How does a binder grip a surface where oily and polar groups lie side by side? This site, on a SinR family protein from a termite gut metagenome, has a helix bearing phenylalanines, a glutamine and a lysine, next to a loop carrying an aspartate. A partner has to cover the rings without stranding the polar groups.

The target sequence, possibly one domain of the protein, is: MLYQIIYELKNSQKDYFAFFQALKTLGETNQFMNNAWFIFSSSSEKDIYDSLKKHLDDGDHIFVSLIEKRNNLQGWLASSSVEWLNKHR

The starting binder, a nanobody of 122 residues, is: QVQLQESGGGLVQAGGSLRLSCAASGTIGGIYLMGWYRQAPGKERELVASILGEYYINYADSVKGRFTISRDNAKNTVYLQMNSLKPEDTAVYYCAVRYGSLSSPSDYKDYWGQGTQVTVSS

This is the structural model for those sequences.
């Protein structure tokens, strides 16, 4: 299943290593914007959220959504991210 | 297994610039953070700037707009360009690397440089 993940990381004294380590272990990934990733994973959106949220502070934000094949998408991304997305849809 | 070689510290007048370098040698794989921490006398060590893979760059609020972290992947070297230096930037600056497994979350090791003194006179 293909997901998009959007976050805001607000603690300037935190390096967020554990968050990004967890993110890279969830499946095949592509960072398409500074705060946005595609993830291809067999996990549910709740499991993805739970795995990531535990590494965040209360003031941080995260949003996880499923990209279904039937969803209409429109965007302007780096060609490598477009290629990655097309390969996993 | 990772060895760090720091350079570029010294004495500079307020408003001046310095560039710190940290070369890492050894086997690198998985996910890794490279960065700079500093410790002033009587204070705790604090994060200055870090670069995590190609995913995330973080700056302490006190240095944003003045300091720039960058990495040369071919040389496994991280740089800290320090502009508009202030007396409060005076500290020992440490290069650090955190190296983590992608197969065992929460499994990581930290490596620290010996530190380089930065002194900013008024």
């Amino acid at each position: 299943m293909l997901y998009q993940i959007i976050y805001e990381l607000k603690n300037s004294q935190k390096d967020y290593f554990a968050f990004f380590q967890a993110l890279k272990t969830l499946g095949e990934t592509n960072q398409f914007m500074n705060n946005a990733w595609f993830i291809f994973s067999s996990s549910s959106e709740k499991d993805i959220y739970d795995s990531l949220k535990k590494h965040l502070d209360d003031g941080d934000h995260i949003f996880v959504s499923l990209i279904e094949k039937r969803n209409n998408l429109q965007g302007w991304l780096a060609s490598s991210s477009v290629e990655w997305l097309n390969k996993h849809r | 297994q990772v060895q760090l070689q720091e350079s570029g510290g010294g004495l500079v007048q307020a408003g001046g610039s310095l560039r710190l370098s940290c070369a890492a040698s050894g086997t690198i794989g998985g996910i890794y953070l490279m960065g700079w921490y500093r410790q002033a006398p009587g204070k705790e060590r604090e994060l200055v700037a870090s670069i995590l893979g190609e995913y995330y760059i973080n700056y302490a609020d006190s240095v944003k707009g003045r300091f720039t972290i960058s990495r040369d992947n071919a040389k496994n070297t991280v740089y800290l360009q320090m502009n508009s230096l202030k007396p409060e930037d005076t500290a020992v600056y440490y290069c650090a690397v955190r190296y983590g497994s992608l197969s065992s979350p929460s499994d990581y090791k930290d490596y620290w440089g010996q530190g380089t003194q930065v002194t900013v006179s008024s």

Residues are numbered sequentially along each chain, not by an antibody scheme. All structures here are predictions, and every effect on binding is computed from them rather than measured. Each trial makes one edit to the binder and is compared with the parent, the best design so far.

Q: In trial 1, binder I31 in CDR1 lies against target F17, F20 and Q21. What does I31->L do?

A: Predicted affinity rises, and the edit joins the parent. L31 touches the same residues, while binder Y55 gains packing on target Q31. Leucine branches farther from the backbone than isoleucine, which may let the same hydrophobic bulk settle better against the rings.

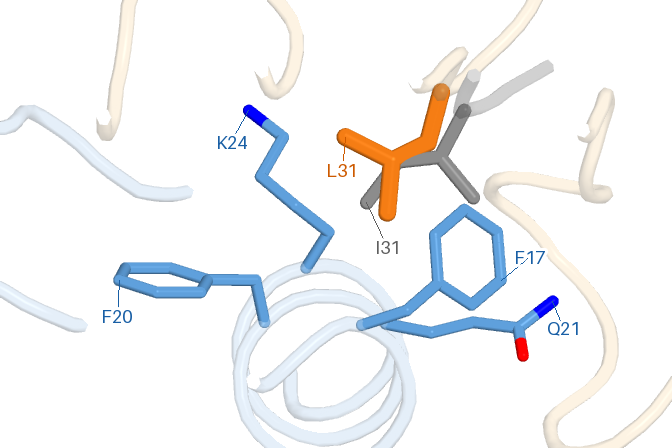
I31->L beside target F17, F20, Q21 and K24, with the old side chain gray, the new one orange and target residues blue. In every panel, a dashed line is a polar contact in that particular model; the discussion ignores those that don't recur across predictions.

Q: Binder R98 in CDR3 packs against target F17. How does R98->E fare in trial 2?

A: Predicted affinity falls sharply, and the edit is dropped. No reliable pose emerges, so there are no new contacts to read. Arginine can lay its long chain and flat, positive tip against an aromatic ring, and the shorter, negative glutamate is probably a poor substitute.

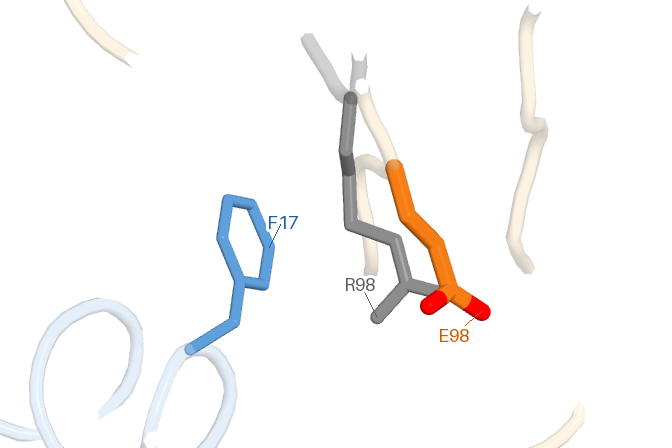
R98->E overlaid on the parent's pose, with target F17.

Q: Binder Y108, also in CDR3, rests on target F17 too. What follows from Y108->L in trial 3?

A: Predicted affinity holds about level, so the parent keeps Y108. Leucine still packs on target F17. Binder L102 gains contact with target T25 and binder P105 with target Q21, but binder D107 loses its backbone hydrogen bond to that glutamine. The changes may cancel, and an aromatic ring seems unnecessary here.

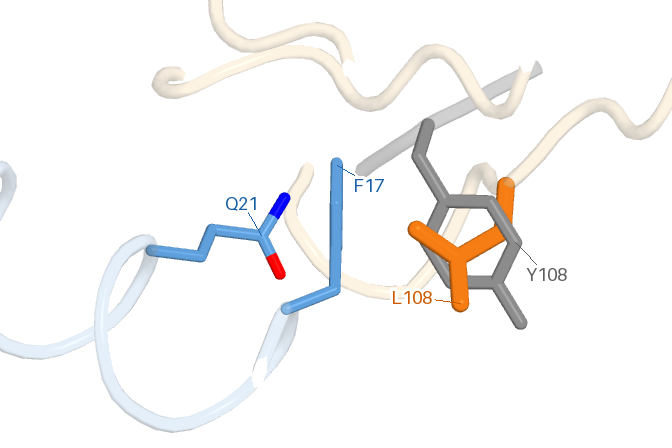
Y108->L with target F17 and Q21.

Q: Trial 4 returns to binder R98, on target F17. What happens with R98->T?

A: There is a steep fall in predicted affinity, and R98 stays. The complex cannot be placed with confidence. Threonine is small and neutral, which suggests that glutamate's negative charge is not the whole explanation and that the arginine itself supplies something.

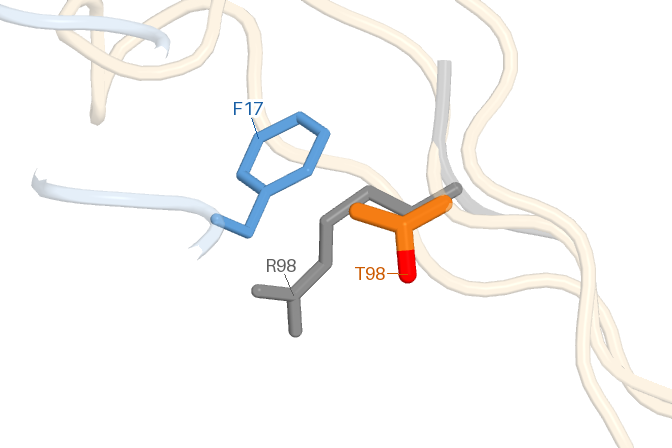
R98->T overlaid on the parent's pose, with target F17.

Q: Trial 5 puts a ring where binder R98 meets target F17. What is the effect of R98->Y?

A: Predicted affinity again falls far below the parent's, and the edit is discarded. No dependable pose is found. Tyrosine is large and could in principle stack on phenylalanine, so bulk appears insufficient. With target D15 nearby, arginine's positive charge may matter as well as its reach.

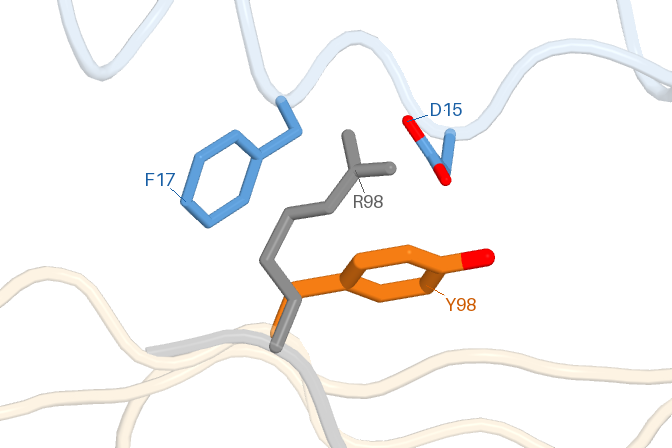
R98->Y overlaid on the parent's pose, with target D15 and F17.

Q: Binder L33 in CDR1 packs against target D15 and F17. What does L33->R bring in trial 6?

A: It brings a large fall in predicted affinity, so L33 remains. The model settles on no convincing arrangement. Although arginine could pair with an aspartate, this spot probably needs leucine's compact hydrophobic shape and has little room for a long, charged chain.

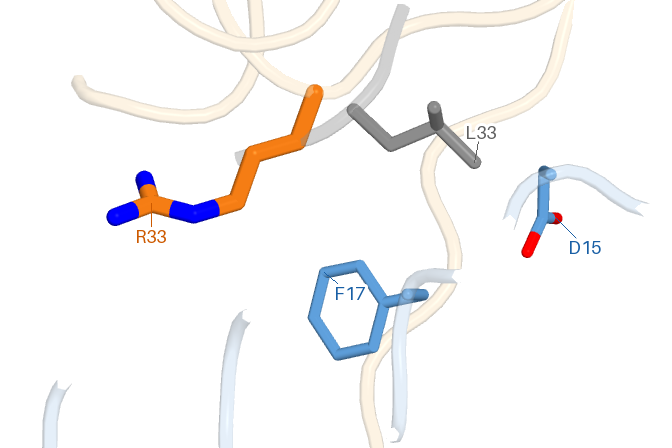
L33->R overlaid on the parent's pose, with target D15 and F17.

Q: In trial 7, binder L102 in CDR3 leans on target K24. How does L102->R compare?

A: Predicted affinity falls, and the parent is unchanged. R102 no longer packs on the lysine and only grazes target Q21 and T25. Binder R98 gains a salt bridge to target D15, and binder P105 gains packing on target Q21 and A22, but binder D107 loses its backbone bond to target Q21. Leucine can lie along lysine's hydrocarbon stem, whereas arginine is likely repelled by its charge.

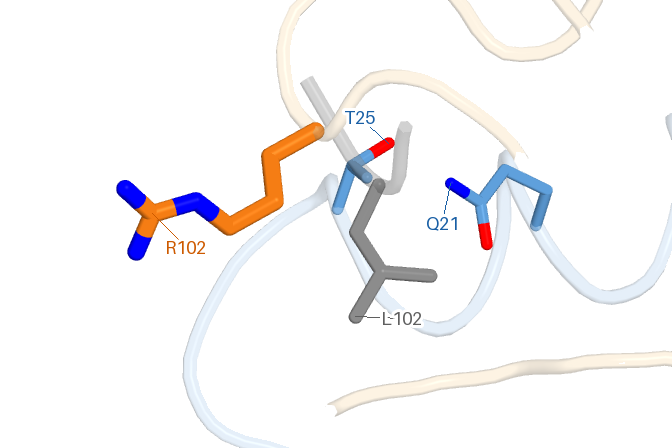
L102->R with target Q21 and T25, the parent overlaid on the variant's pose.

Q: Binder L52 in CDR2 sits against target F17 and F20. Where does L52->K lead in trial 8?

A: Predicted affinity falls a long way, and the edit is set aside. The variant has no trustworthy pose. The likely cost is burying a charged amine against aromatic rings, where it would lose its water without gaining an equally good partner.

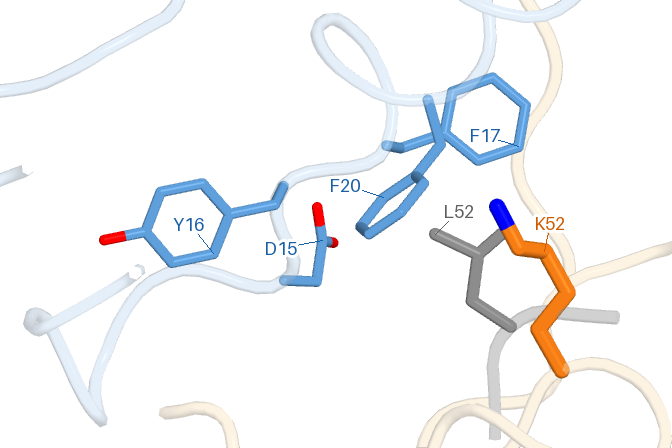
L52->K overlaid on the parent's pose, with target D15, Y16, F17 and F20.

Q: Trial 9 edits the same binder leucine, packed on target F17 and F20. What about L52->I?

A: This time predicted affinity rises, and I52 is carried forward alongside L31. Isoleucine keeps contact with both rings, and binder R98 now forms a salt bridge with target D15. A different hydrophobic shape may seat the binder so that the charges meet. Position 31 prefers leucine to isoleucine, so the choice between isomers seems to depend on local geometry.

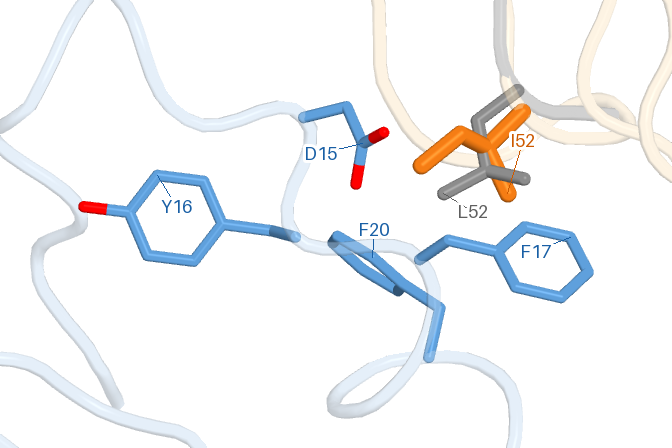
L52->I with target D15, Y16, F17 and F20.

Q: Binder L31 covers target F17, F20 and Q21. What does trial 10, L31->F, change?

A: Predicted affinity is essentially unchanged, and L31 is kept. Phenylalanine retains those contacts and also reaches target K24. The position evidently has room for a ring, but a wider footprint need not mean a better fit.

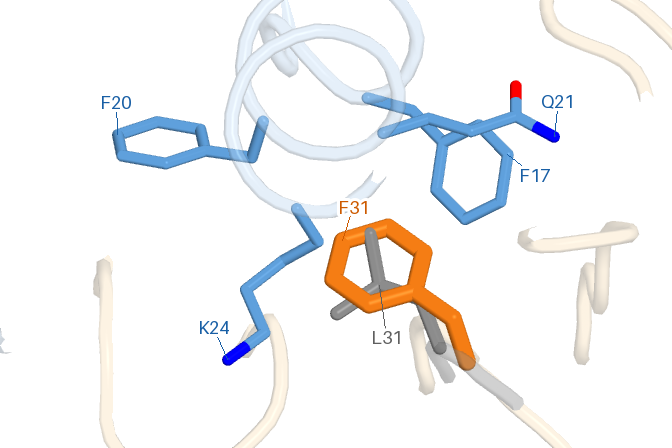
L31->F with target F17, F20, Q21 and K24.

Q: Binder Y32 in CDR1 only brushes target F17. What comes of Y32->G in trial 11?

A: Predicted affinity falls, so the tyrosine stays. G32 is just as marginal to target F17, but binder L102 loses its packing on target K24. The effect is probably indirect: tyrosine may brace the neighboring loops, while glycine leaves a gap and a more flexible backbone.

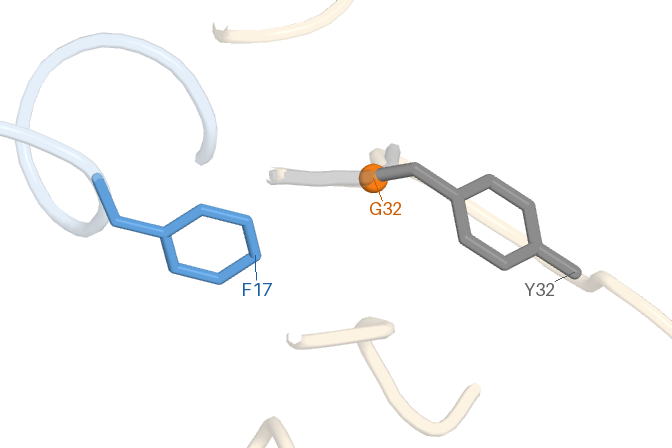
Y32->G with target F17.

Q: Binder Y56 in CDR2 packs against target L9, Y16 and F20. How does Y56->L turn out in trial 12?

A: The fall in predicted affinity is large, and the edit is not kept. Leucine still touches target Y16 and F20 but misses target L9. The salt bridge from binder R98 to target D15 also disappears, although binder S104 gains a backbone hydrogen bond to target Q21. Tyrosine's long, flat ring is probably needed to span this hydrophobic patch.

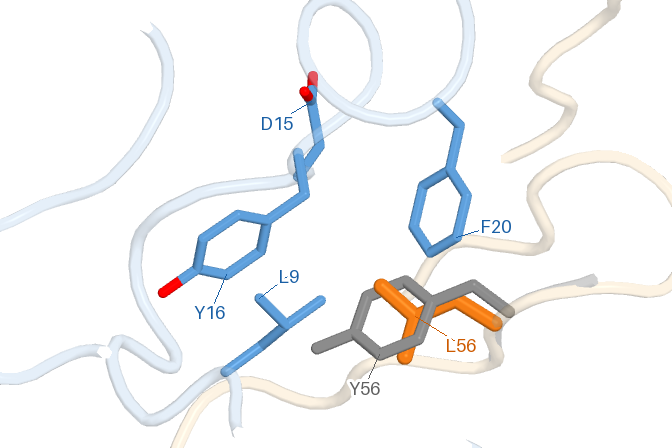
Y56->L with target L9, D15, Y16 and F20.

Q: Binder G100 in CDR3 makes only faint contact with target F17 and Q21. What does G100->I do in trial 13?

A: Predicted affinity falls, and the parent retains glycine. I100 packs on target Q21, and binder L47 gains packing and a backbone hydrogen bond with target Q13. However, binder S101 and D107 lose their backbone bonds to target Q21, and binder L102 leaves target K24. The added bulk seems to disturb a loop shape that glycine permits.

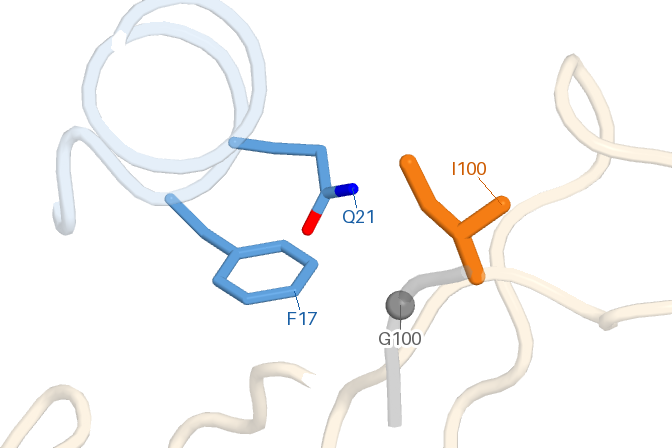
G100->I with target F17 and Q21.

Q: Trial 14 revisits binder L33, which lies on target D15 and F17. What is the result of L33->P?

A: Predicted affinity falls heavily, leaving L33 in place. The binder adopts a different pose, with P33 against target A78. Proline has less reach and lacks a backbone NH, so it may spoil both the packing and the local fold. Like the arginine edit, this points to a need for leucine's fit.

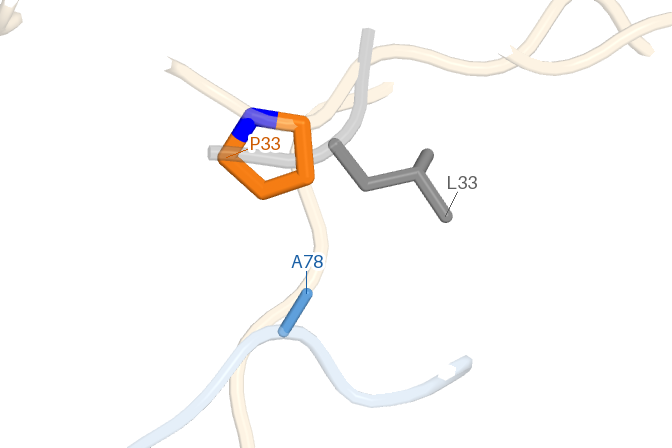
L33->P with target A78, the parent overlaid on the variant's pose.

Q: Binder R98 now makes a salt bridge with target D15 as well as packing on target F17. How does R98->L fare in trial 15?

A: Predicted affinity falls steeply, and arginine is retained. No credible pose results. Leucine offers hydrophobic surface but cannot pair with an aspartate. The results with glutamate, threonine, tyrosine and leucine all suggest that this position needs length and positive charge together.

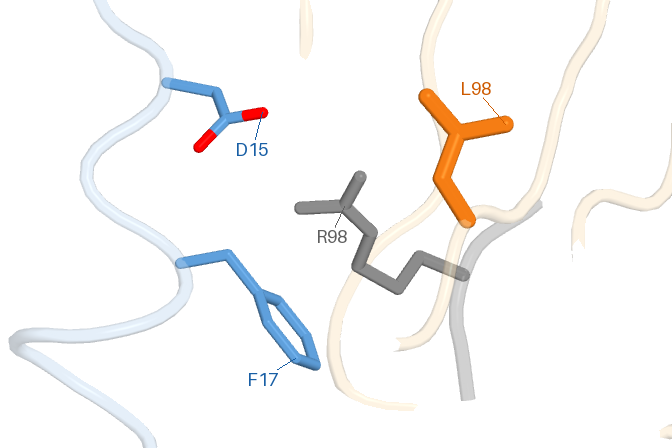
R98->L overlaid on the parent's pose, with target D15 and F17.

Q: Binder S50 in CDR2 is just within reach of target D15. What happens with S50->D in trial 16?

A: A large fall in predicted affinity rules the edit out. The binder docks differently, with D50 hydrogen bonded to target S80. In the parent's pose the new carboxylate would sit near target D15, and repulsion between the acids plausibly drives the move.

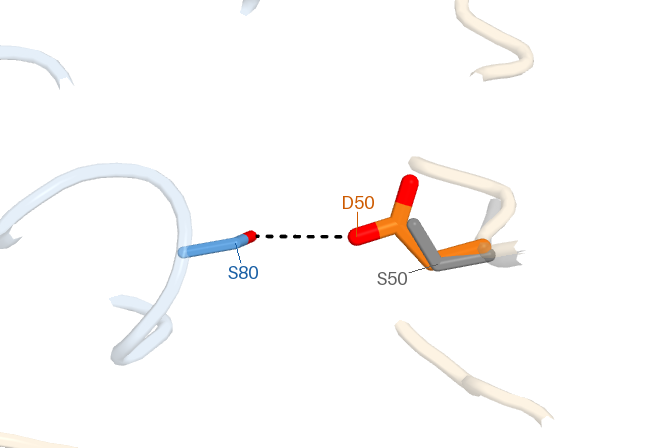
S50->D with target S80, the parent overlaid on the variant's pose.

Q: In the current parent, binder Y108 has only a glancing contact with target F17. What does Y108->R do in trial 17?

A: Predicted affinity rises, and the edit is adopted. R108 packs on target F17 and Q21 and hydrogen bonds to the glutamine, while binder R98 adds packing on target D15. Arginine probably suits this boundary because its stem can cover a ring while its tip donates a hydrogen bond, which leucine cannot do.

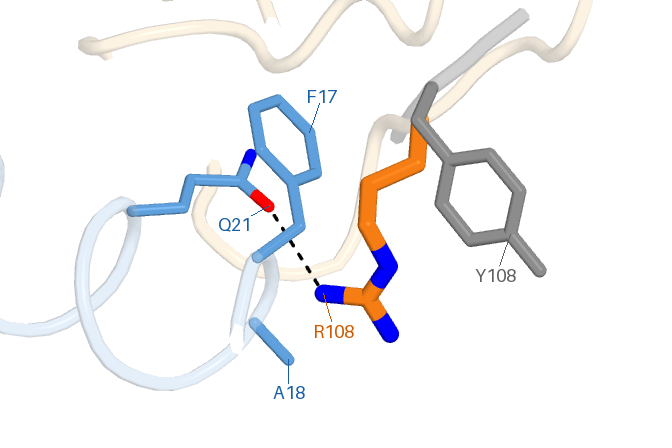
Y108->R with target F17, A18 and Q21.

The best design overall combines I31->L, L52->I and Y108->R. Its modelled interface is confident, and its predicted affinity is far above that of the starting binder.

Its sequence is: QVQLQESGGGLVQAGGSLRLSCAASGTIGGLYLMGWYRQAPGKERELVASIIGEYYINYADSVKGRFTISRDNAKNTVYLQMNSLKPEDTAVYYCAVRYGSLSSPSDRKDYWGQGTQVTVSS

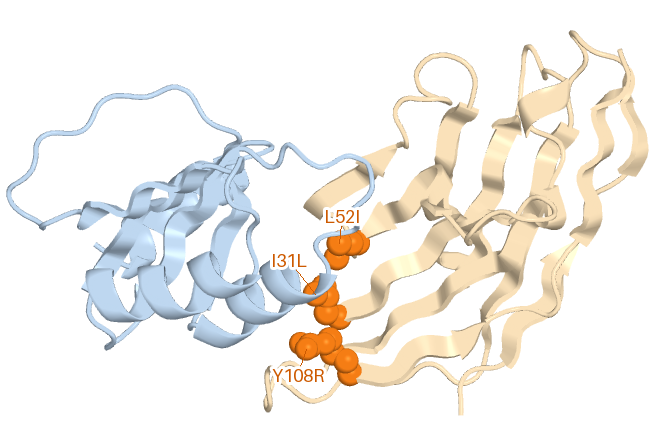
The whole final complex, with the target pale blue, the binder pale orange and the side chains that differ from the start as orange spheres.

What, then, does this target want from a binder? The predictions favor well-fitted hydrophobic side chains around target F17 and F20: leucine or phenylalanine at binder position 31, leucine at 33 and isoleucine at 52. They favor tyrosine at 56 to reach target L9, and leucine at 102 along target K24. Binder Y55, never edited, extends the modelled interface to target Q31 and W37.

Among polar contacts, the predictions favor arginine at binder position 98, between target D15 and F17, and at 108, between target F17 and Q21. The CDR3 backbone also hydrogen bonds to target Q21, while binder Y37 bonds to target D15 and binder N58 and D61 hold the loop around target S12. Binder G100 and Y32 appear worth keeping for loop shape, despite their slight direct contact.

The predictions argue against replacing binder R98, shortening Y56 or putting proline at 33. They also disfavor positive charge at 33, 52 or 102, and an acid at 50, next to the target's own aspartate.